Swap-by-swap notes on a nanobody against a DUF2958 domain-containing protein

The target is a DUF2958 domain-containing protein from Verrucomicrobiaceae.

Target sequence: MPLIPEHLRRELVLNYRITDVAPHAEVATPDHRPEVRLFTPNANAVWLLTELNPDTNVAFGLGDLGVGSPELGYIDLDELEALAAVEGFEIEVDLEFDTMRRLSEWAERARVAGRIEDW

Starting nanobody, with each chain numbered sequentially: QVQLQESGGGLVQAGGSLKLSCTASGLTSGILLMGWFRQIARKKREFVASIIIANGITNYLDSVKGRFIISRDDAKNTLYLQMNSLKPEDTAVYYCAALGFSSRRGLFSLKLYWGQGTQVTVSS

Predicted structure:
């Protein structure tokens, strides 16, 4: 069972393609809304994802690994999917996550708070 | 890389106690979560307990809650599992596990590391 449902994966891939073409269209790099929230029910890790490169299965977003330093970066979904099968160390998708906020807004709030907070 | 070495297993009578240790070495600064799993013969490894390194929050398998206590000594990079009120069904090989994080050039990497395992046998 893939970690990210297909309809959410398509949103991430679409955002990736929009970002990929932005330099060639002479437009600013988009500030996407996160489409996917992943979390660890038995740990303090949270990811808010905006983009997914479908060729490499590498996603981009805001990561908070519970060490007081949330940061933007890339994450390999193949690695996360391997962990999702390990009971007690599971990574789950938050199917109720929906936000009108841009990734940059999430990142700034998280920087100030030292963690990704709900709002 | 992270290397994990367990110790403290052995034979104990039902109702007895045992304390397992797991010493972490190598690139330990990125460890986010440590825990214990166990493997009963011919079954998948099952989660037993975990501890979040940054804040000490613990989680337990329901059947061991109240009997097992996970703890950590930060100075020694050592994880413990105090096992009390042991039952024959706790007989298993116990494995230490660590979830390690690294970030290089903006790429996050999460890896799960395993120890070699230590046998715990609880006689009736």
């Amino acid at each position: 069972m893939p970690l990210i449902p297909e309809h959410l994966r398509r949103e991430l891939v679409l955002n990736y393609r929009i970002t990929d073409v932005a330099p060639h269209a002479e437009v600013a790099t988009p500030d996407h809304r996160p489409e996917v929230r992943l979390f660890t029910p038995n740990a303090n890790a949270v990811w808010l994802l905006t983009e997914l490169n479908p060729d490499t299965n590498v996603a981009f977003g805001l990561g908070d690994l519970g060490v007081g330093s949330p940061e933007l970066g890339y994450i390999d979904l193949d690695e996360l999917e391997a962990l999702a099968a390990v009971e007690g160390f599971e990574i789950e998708v938050d199917l109720e996550f929906d936000t009108m906020r841009r990734l940059s807004e999430w990142a700034e709030r998280a920087r100030v708070a030292g963690r990704i907070e709900d709002w | 890389q992270v290397q994990l070495q367990e110790s403290g297993g052995g034979l104990v009578q039902a109702g007895g106690s045992l304390k397992l240790s797991c010493t972490a070495s190598g690139l330990t600064s990125g460890i986010l979560l440590m825990g214990w799993f166990r493997q009963i013969a011919r079954k998948k490894r099952e989660f037993v307990a975990s501890i979040i390194i940054a804040n000490g929050i613990t989680n337990y398998l329901d059947s061991v809650k109240g009997r097992f206590i996970i703890s950590r000594d930060d100075a020694k990079n050592t994880l413990y599992l105090q096992m009390n009120s042991l039952k024959p069904e706790d007989t298993a090989v116990y494995y230490c596990a660590a979830l390690g994080f690294s970030s290089r050039r903006g790429l996050f990497s999460l890896k799960l590391y395993w120890g070699q395992g230590t046998q715990v046998t609880v006689s009736s």

Nothing here was measured: the structures are modelled, and each effect on binding is a computed call, based on how a structure prediction model judged the interface.

1. The first mutant is L107Y, in CDR3. In the starting design, L107 rests against the target's Y74. After L107Y, the binder likely binds tighter, so the swap is carried forward. Y107 still sits on Y74, while its neighbor F108 gives up its side-chain contact with that residue. The likely reason is that an aromatic ring suits an aromatic partner better than leucine does.

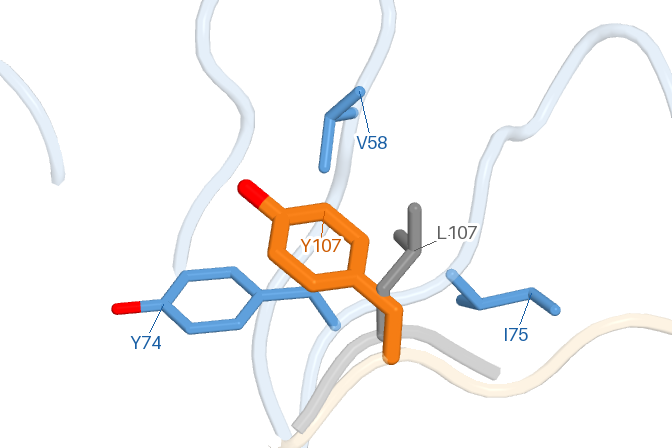
Close-up of L107Y, with the old side chain in gray, the new one in orange and target residues V58, Y74 and I75 in blue. Only one of the repeated predictions is pictured each time, with dashes for its possible hydrogen bonds; the text counts only contacts that most of the models share.

2. Next comes N55A/N59Y/F108Y/L110D. The two CDR2 asparagines make only slight contact, N55 with the target's N44 and N59 with its N42. In CDR3, F108 lies against G63, E71, L72, G73 and I75 and pairs backbone to backbone with Y74. L110 sits against W47 and L83, and its backbone hydrogen-bonds to E79. Once all four swaps are introduced, the binder becomes a much weaker binder, by prediction, and the best design so far stays L107Y. The model no longer places the mutant reliably, so there are no new contacts to read. L110D probably hurts, since it puts a negative charge among greasy residues and near the acidic E79, but the four swaps can't be separated.

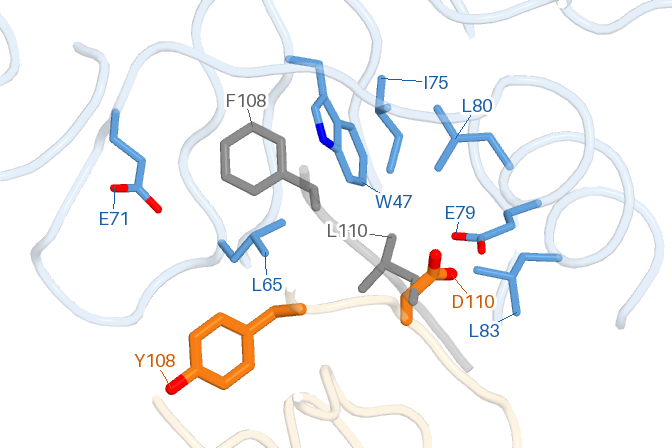
Close-up of F108Y and L110D, with the mutant laid onto the earlier design's pose and target residues W47, L65, E71, I75, E79, L80 and L83 shown.

3. This mutant is L32V/F108Y. L32, in CDR1, touches the target's L65, and F108 has the contacts described above. Judged against the running best, L32V/F108Y likely confers diminished binding to the target, and it is dropped. V32 has no lasting contact with the target. Y108 gains a side-chain hydrogen bond to the backbone of E71 and keeps G63, G73 and the Y74 pairing, but loses L72 and I75. Binder residue S103 also loses a hydrogen bond to E71. Valine is smaller than leucine and may simply fall short of L65, though the pair doesn't show which swap matters more.

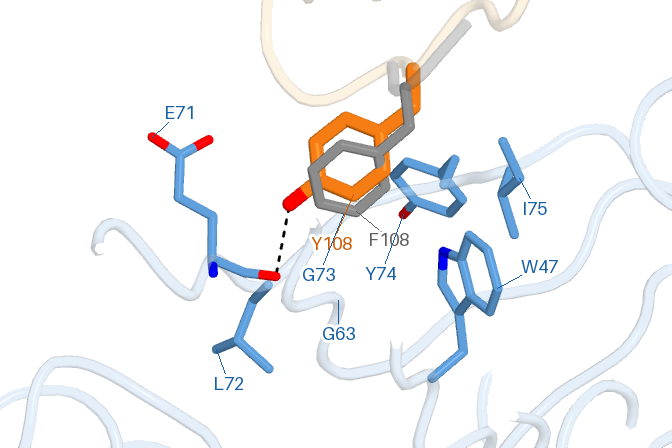
Close-up of F108Y, with target residues W47, G63, E71, L72, G73, Y74 and I75.

4. L32F tests position 32 alone, again starting from a leucine that rests on L65. After L32F, the binder likely binds more loosely, so L32 stays. The predicted pose is too uncertain to say what F32 touches. The ring may be too bulky for the space leucine fills, but the contacts can't confirm that.

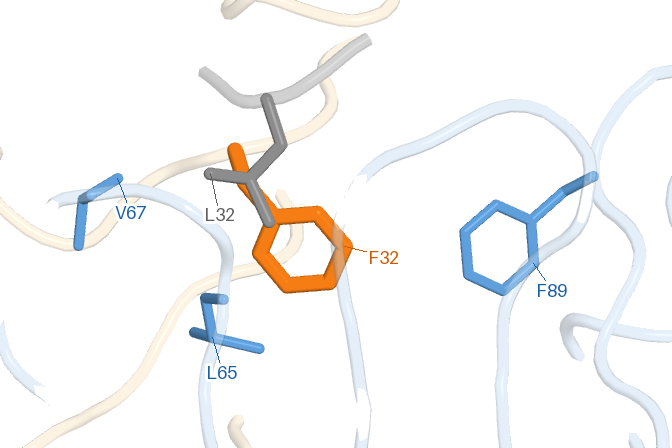
Close-up of L32F, with target residues L65, V67 and F89.

5. L99F/Y107K changes two CDR3 residues. L99 nestles against the target's L83 and F89, and Y107 sits on Y74. Once both swaps are introduced, the binder becomes a weaker binder, by prediction, and neither is kept. The placement is again unreliable. A larger ring at 99 could crowd L83 and F89, and lysine gives up the aromatic contact at 107, but this mutant can't tell the two apart.

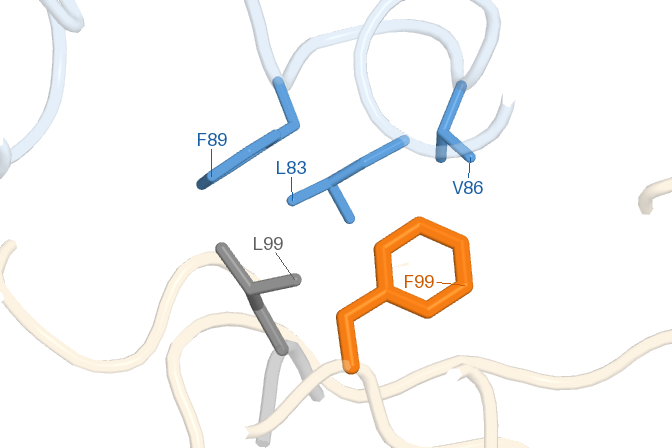
Close-up of L99F, with target residues L83, V86 and F89.

6. G35S is a small swap in CDR1, where G35 makes only slight contact with the target's F89. Judged against the running best, G35S likely confers diminished binding to the target, and glycine stays. S35 makes no lasting contact itself, and binder residues F37 and L112 both lose their hold on F89. Even a small added side chain is probably too much here.

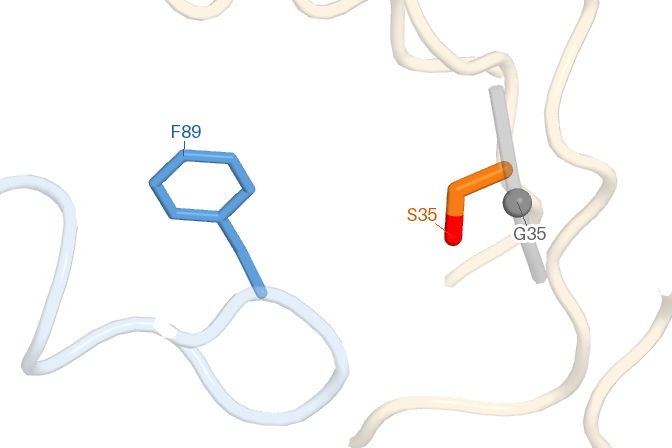
Close-up of G35S, with target residue F89.

7. N59T returns to CDR2, where N59 just reaches the target's N42. After N59T, the binder likely binds more loosely, and N59 is kept. The model has no dependable pose for the mutant, so the contacts don't explain the loss. One plausible factor is that threonine lacks asparagine's amide group, and with it some hydrogen-bonding options.

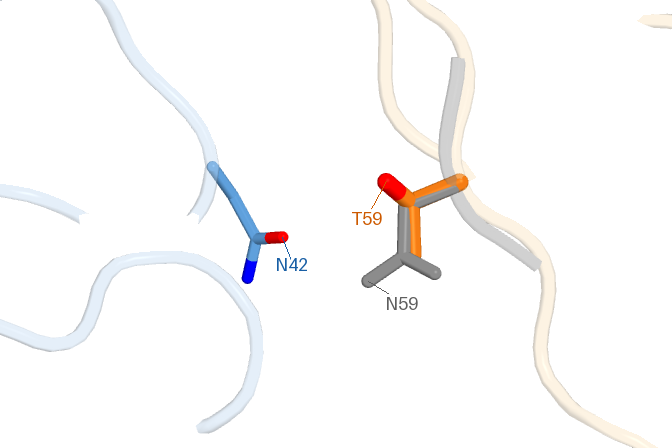
Close-up of N59T, with the mutant laid onto the earlier design's pose and target residue N42 shown.

8. L33Q/I57R changes CDR1 and CDR2 together. L33 lies on the target's F89, while I57 has no lasting contact. Once both swaps are introduced, the binder becomes a tighter binder, by prediction, and both are carried forward. Q33 keeps F89 and adds a side-chain hydrogen bond to the backbone of G88; R57 comes just within reach of N42. Elsewhere, S50 gains F89, F101 gains V67 and S102 gains a hydrogen bond to E79. Against that, I52 loses A43, S103 loses its bond to E71 and G106 loses its backbone pairing with Y74. Glutamine's ability to hydrogen-bond where leucine can't is the clearest likely benefit, though the swaps came as a pair.

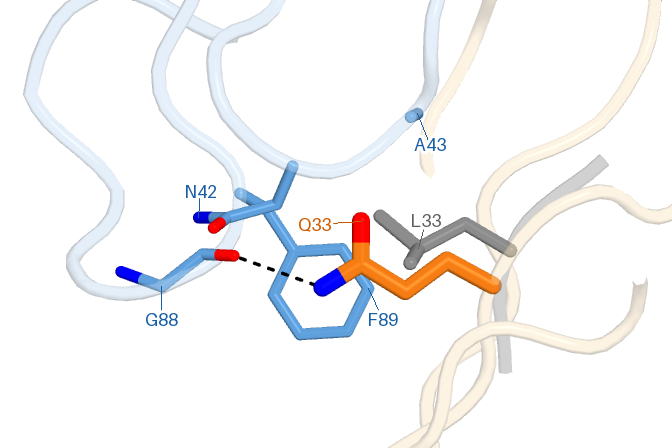
Close-up of L33Q, with target residues N42, A43, G88 and F89.

9. The next mutant is Q33N/R57Y/R104T/F108H. Q33 and R57 have the contacts just described. R104, in CDR3, forms a salt bridge with the target's D76. F108 touches E71, L72 and G73, and its backbone bonds to W47 and Y74. Judged against the running best, the four swaps likely confer strongly diminished binding to the target, and none is kept. N33 still touches F89 but now bonds to the backbone of N42 instead of G88. Y57 and T104 have no lasting contact. H108 keeps E71, G73 and the Y74 pairing but loses L72 and the bond to W47, and Y107 loses I75. Losing the positive charge opposite D76 is a likely contributor, but only one of four candidates.

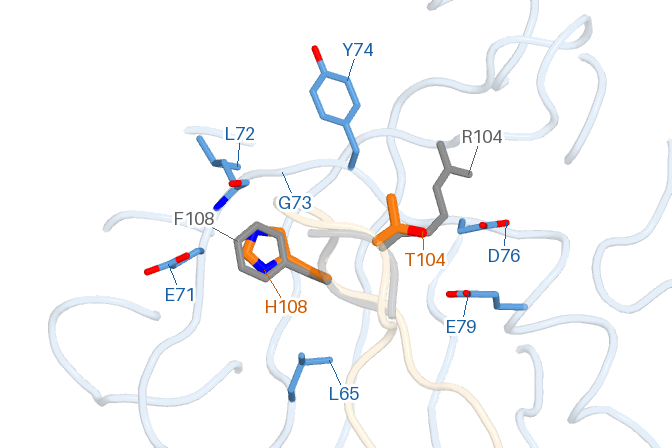
Close-up of F108H and R104T, with target residues L65, E71, L72, G73, Y74, D76 and E79.

10. I52V/A54S/S103W/F108L spans CDR2 and CDR3. I52 touches the target's N42, A54 has no lasting contact, S103 only grazes E79, and F108 is as in mutant 9. After the four swaps, the binder likely binds much tighter, and all are carried forward. The whole pose shifts. V52 meets A43, and S54 hydrogen-bonds to N44 and to the backbone of G66. W103 now covers E71 and G73, while L108 turns to L65 and I75 and keeps its backbone pairing with Y74. L32 contacts L65 again, and R57 gains N42 and a bond to the backbone of P41. The costs are S50's contact with F89, S102's bond to E79 and R104's contact with D76. Tryptophan's broad surface probably helps by taking over ground F108 used to cover, but the credit belongs to the set.

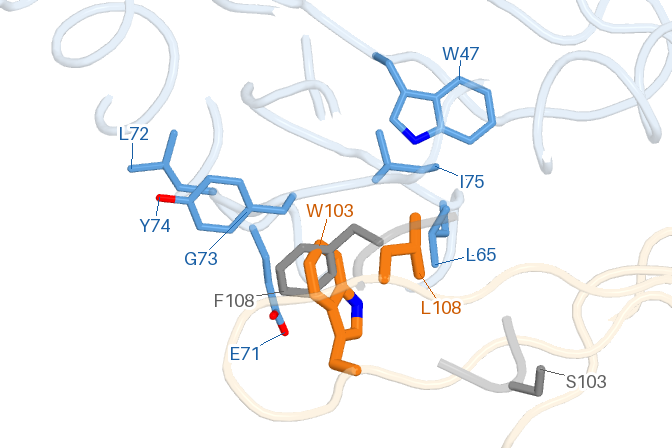
Close-up of F108L and S103W, with target residues W47, L65, E71, L72, G73, Y74 and I75.

11. S109R is a single CDR3 swap at a serine that only brushes the target's E79. Once S109R is introduced, the binder becomes a tighter binder, by prediction, and arginine is carried forward. R109 lies loosely near both D76 and E79. A positive charge beside two acids is the likely reason, even though the contacts are slight.

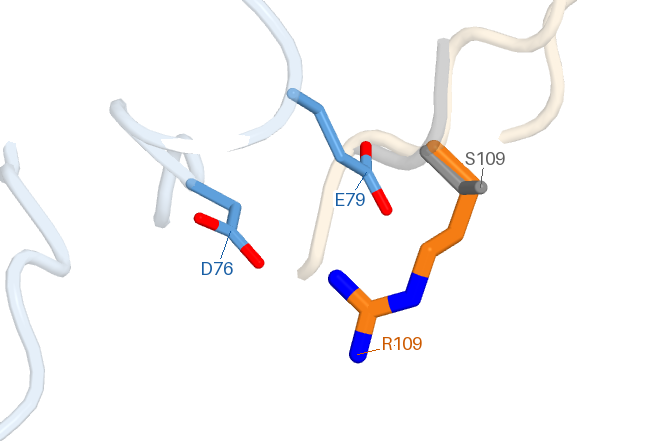
Close-up of S109R, with target residues D76 and E79.

12. V52L/F101K/Y107I/R109Y changes four contact residues. V52 touches the target's A43, F101 touches L65 and V67, Y107 sits on Y74, and R109 lies near D76 and E79. Judged against the running best, the set likely confers strongly diminished binding to the target, and it is dropped. The mutant has no trustworthy placement. F101K, which puts a charge against greasy L65 and V67, is a reasonable suspect, but nothing here isolates it.

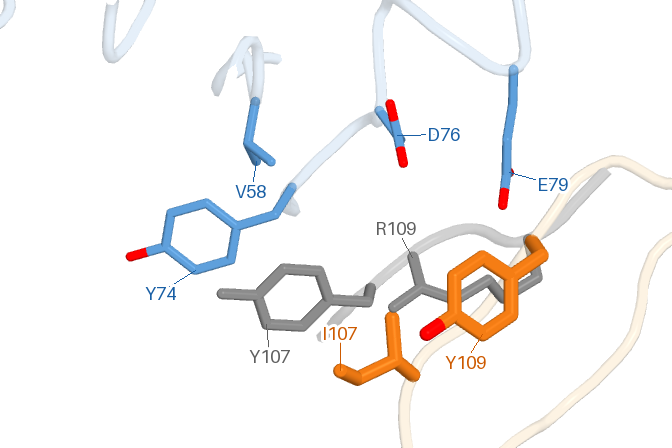
Close-up of R109Y and Y107I, with the mutant laid onto the earlier design's pose and target residues V58, Y74, D76 and E79 shown.

13. Next is L32Y/R57S/W103Y/L110A. L32 touches the target's L65. R57 touches N42 and bonds to the backbones of P41 and A43. W103 covers E71 and G73, and L110 holds E79 through its backbone. After these swaps, the binder likely binds much more loosely, and none is kept. Y32 leaves L65 for N44 and A45, with a hydrogen bond to T40. S57 touches nothing lastingly, Y103 keeps only E71, and A110 keeps the backbone bond. Nearby, A97 gains F89, L112 gains L83, F101 trades V67 for W47, and S54 loses G66. Serine is probably too short to do arginine's job at 57, but the loss is shared among four swaps.

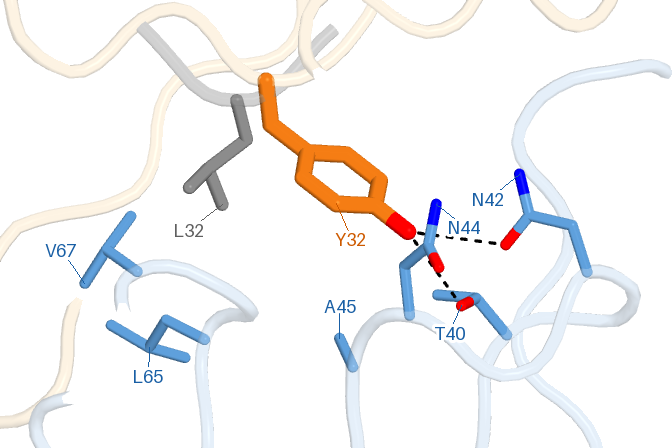
Close-up of L32Y, with target residues T40, N42, N44, A45, L65 and V67.

14. L99E/Y107E puts two acids into CDR3, replacing a leucine on the target's L83 and F89 and a tyrosine on Y74. Once both are introduced, the binder becomes a much weaker binder, by prediction, and the best design so far is unchanged. E99 keeps F89 but loses L83, which L110 and L112 now touch. E107 ends up close to D76, another negative charge. Q33 loses its bond to G88, S54 its bond to G66, and R57 its bond to A43. Repulsion at 107 and a charge in a greasy spot at 99 are both likely culprits.

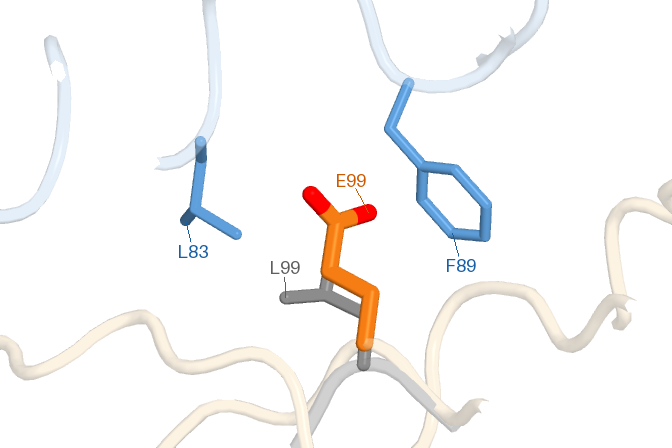
Close-up of L99E, with target residues L83 and F89.

15. L110S tests position 110 alone, where L110's listed contact is a backbone hydrogen bond to the target's E79. Judged against the running best, L110S likely confers strongly diminished binding to the target, and leucine stays. S110 keeps that same bond, so the bond isn't what is lost. Instead, F101 leaves V67 for W47, L80 and L83, and S54 loses G66. The likely reason is that small, polar serine can't fill leucine's greasy space.

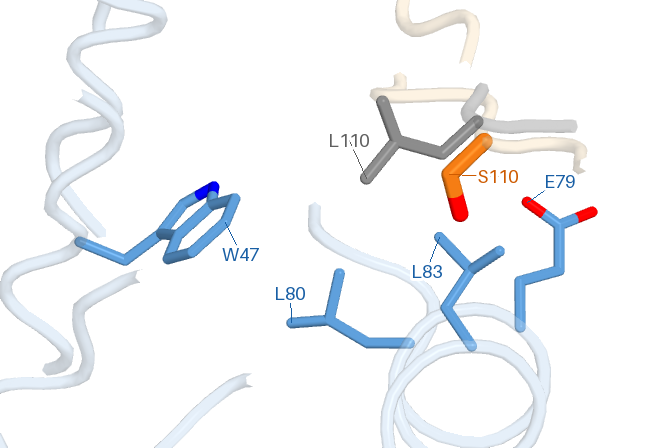
Close-up of L110S, with target residues W47, E79, L80 and L83.

16. Q33K/N59T alters two hydrogen-bonding residues. Q33 touches the target's F89 and bonds to the backbone of G88; N59 touches N42 and bonds to its backbone. After Q33K/N59T, the binder likely binds much more loosely, and both originals stay. K33 keeps both of Q33's contacts, but T59 only skims N42, and R57 loses its bonds to P41 and A43. The lost bond at 59 is the more visible damage, in line with N59T alone in mutant 7, though K33 isn't cleared.

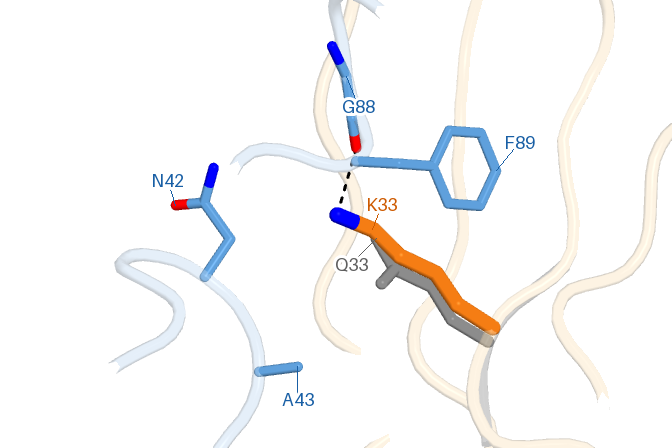
Close-up of Q33K, with target residues N42, A43, G88 and F89.

17. The last mutant is Y107K on its own, replacing the tyrosine that sits on the target's Y74. Once Y107K is introduced, the binder becomes neither a tighter nor a weaker binder, by prediction, so the best design so far keeps Y107. K107 still touches Y74 and adds a salt bridge with D76. That new charge pairing probably offsets the lost ring.

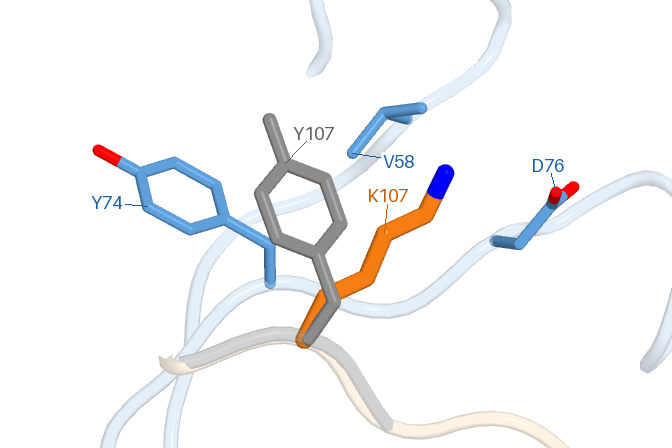
Close-up of Y107K, with target residues V58, Y74 and D76.

The overall best is therefore mutant 11, which carries L33Q/I52V/A54S/I57R/S103W/L107Y/F108L/S109R and is predicted to bind far tighter than the start.

Final nanobody: QVQLQESGGGLVQAGGSLKLSCTASGLTSGILQMGWFRQIARKKREFVASIVISNGRTNYLDSVKGRFIISRDDAKNTLYLQMNSLKPEDTAVYYCAALGFSWRRGYLRLKLYWGQGTQVTVSS

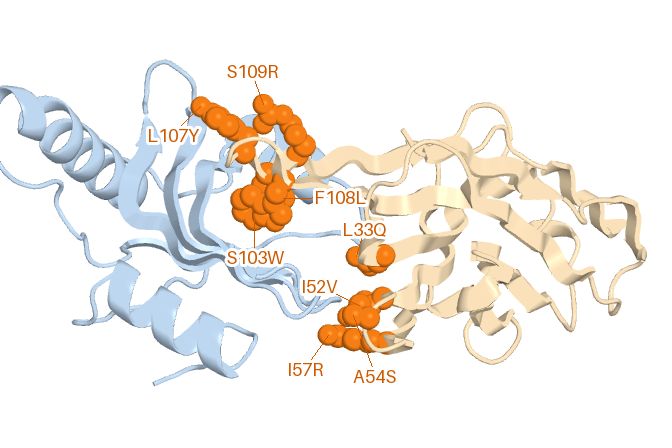
The whole final complex, with the target in pale blue, the binder in pale orange and the side chains that differ from the start as orange spheres.

What does this target want from a binder? The predictions favor greasy, well-fitted side chains in the middle. Leucine at 110 has the firmest support, since serine alone is costly there, and mutants carrying alanine or aspartate also fail. Leucine at 32 beats phenylalanine directly, while valine and tyrosine lose only in company. Leucine at 99 looks worth keeping too, though phenylalanine and glutamate were never tried there alone. Keep glycine at 35.

Around the target's N42 to N44 and G66 to G88, the predictions favor side chains that can hydrogen-bond: glutamine at 33, serine at 54, arginine at 57 and asparagine at 59. Only N59 is backed by a single swap.

Near Y74, D76 and E79, they favor an aromatic or positive residue at 107 and arginine at 109, and they advise against acids facing D76. Tryptophan at 103 with leucine at 108 looks strong, but that pair arrived with two other swaps, so treat it as a package.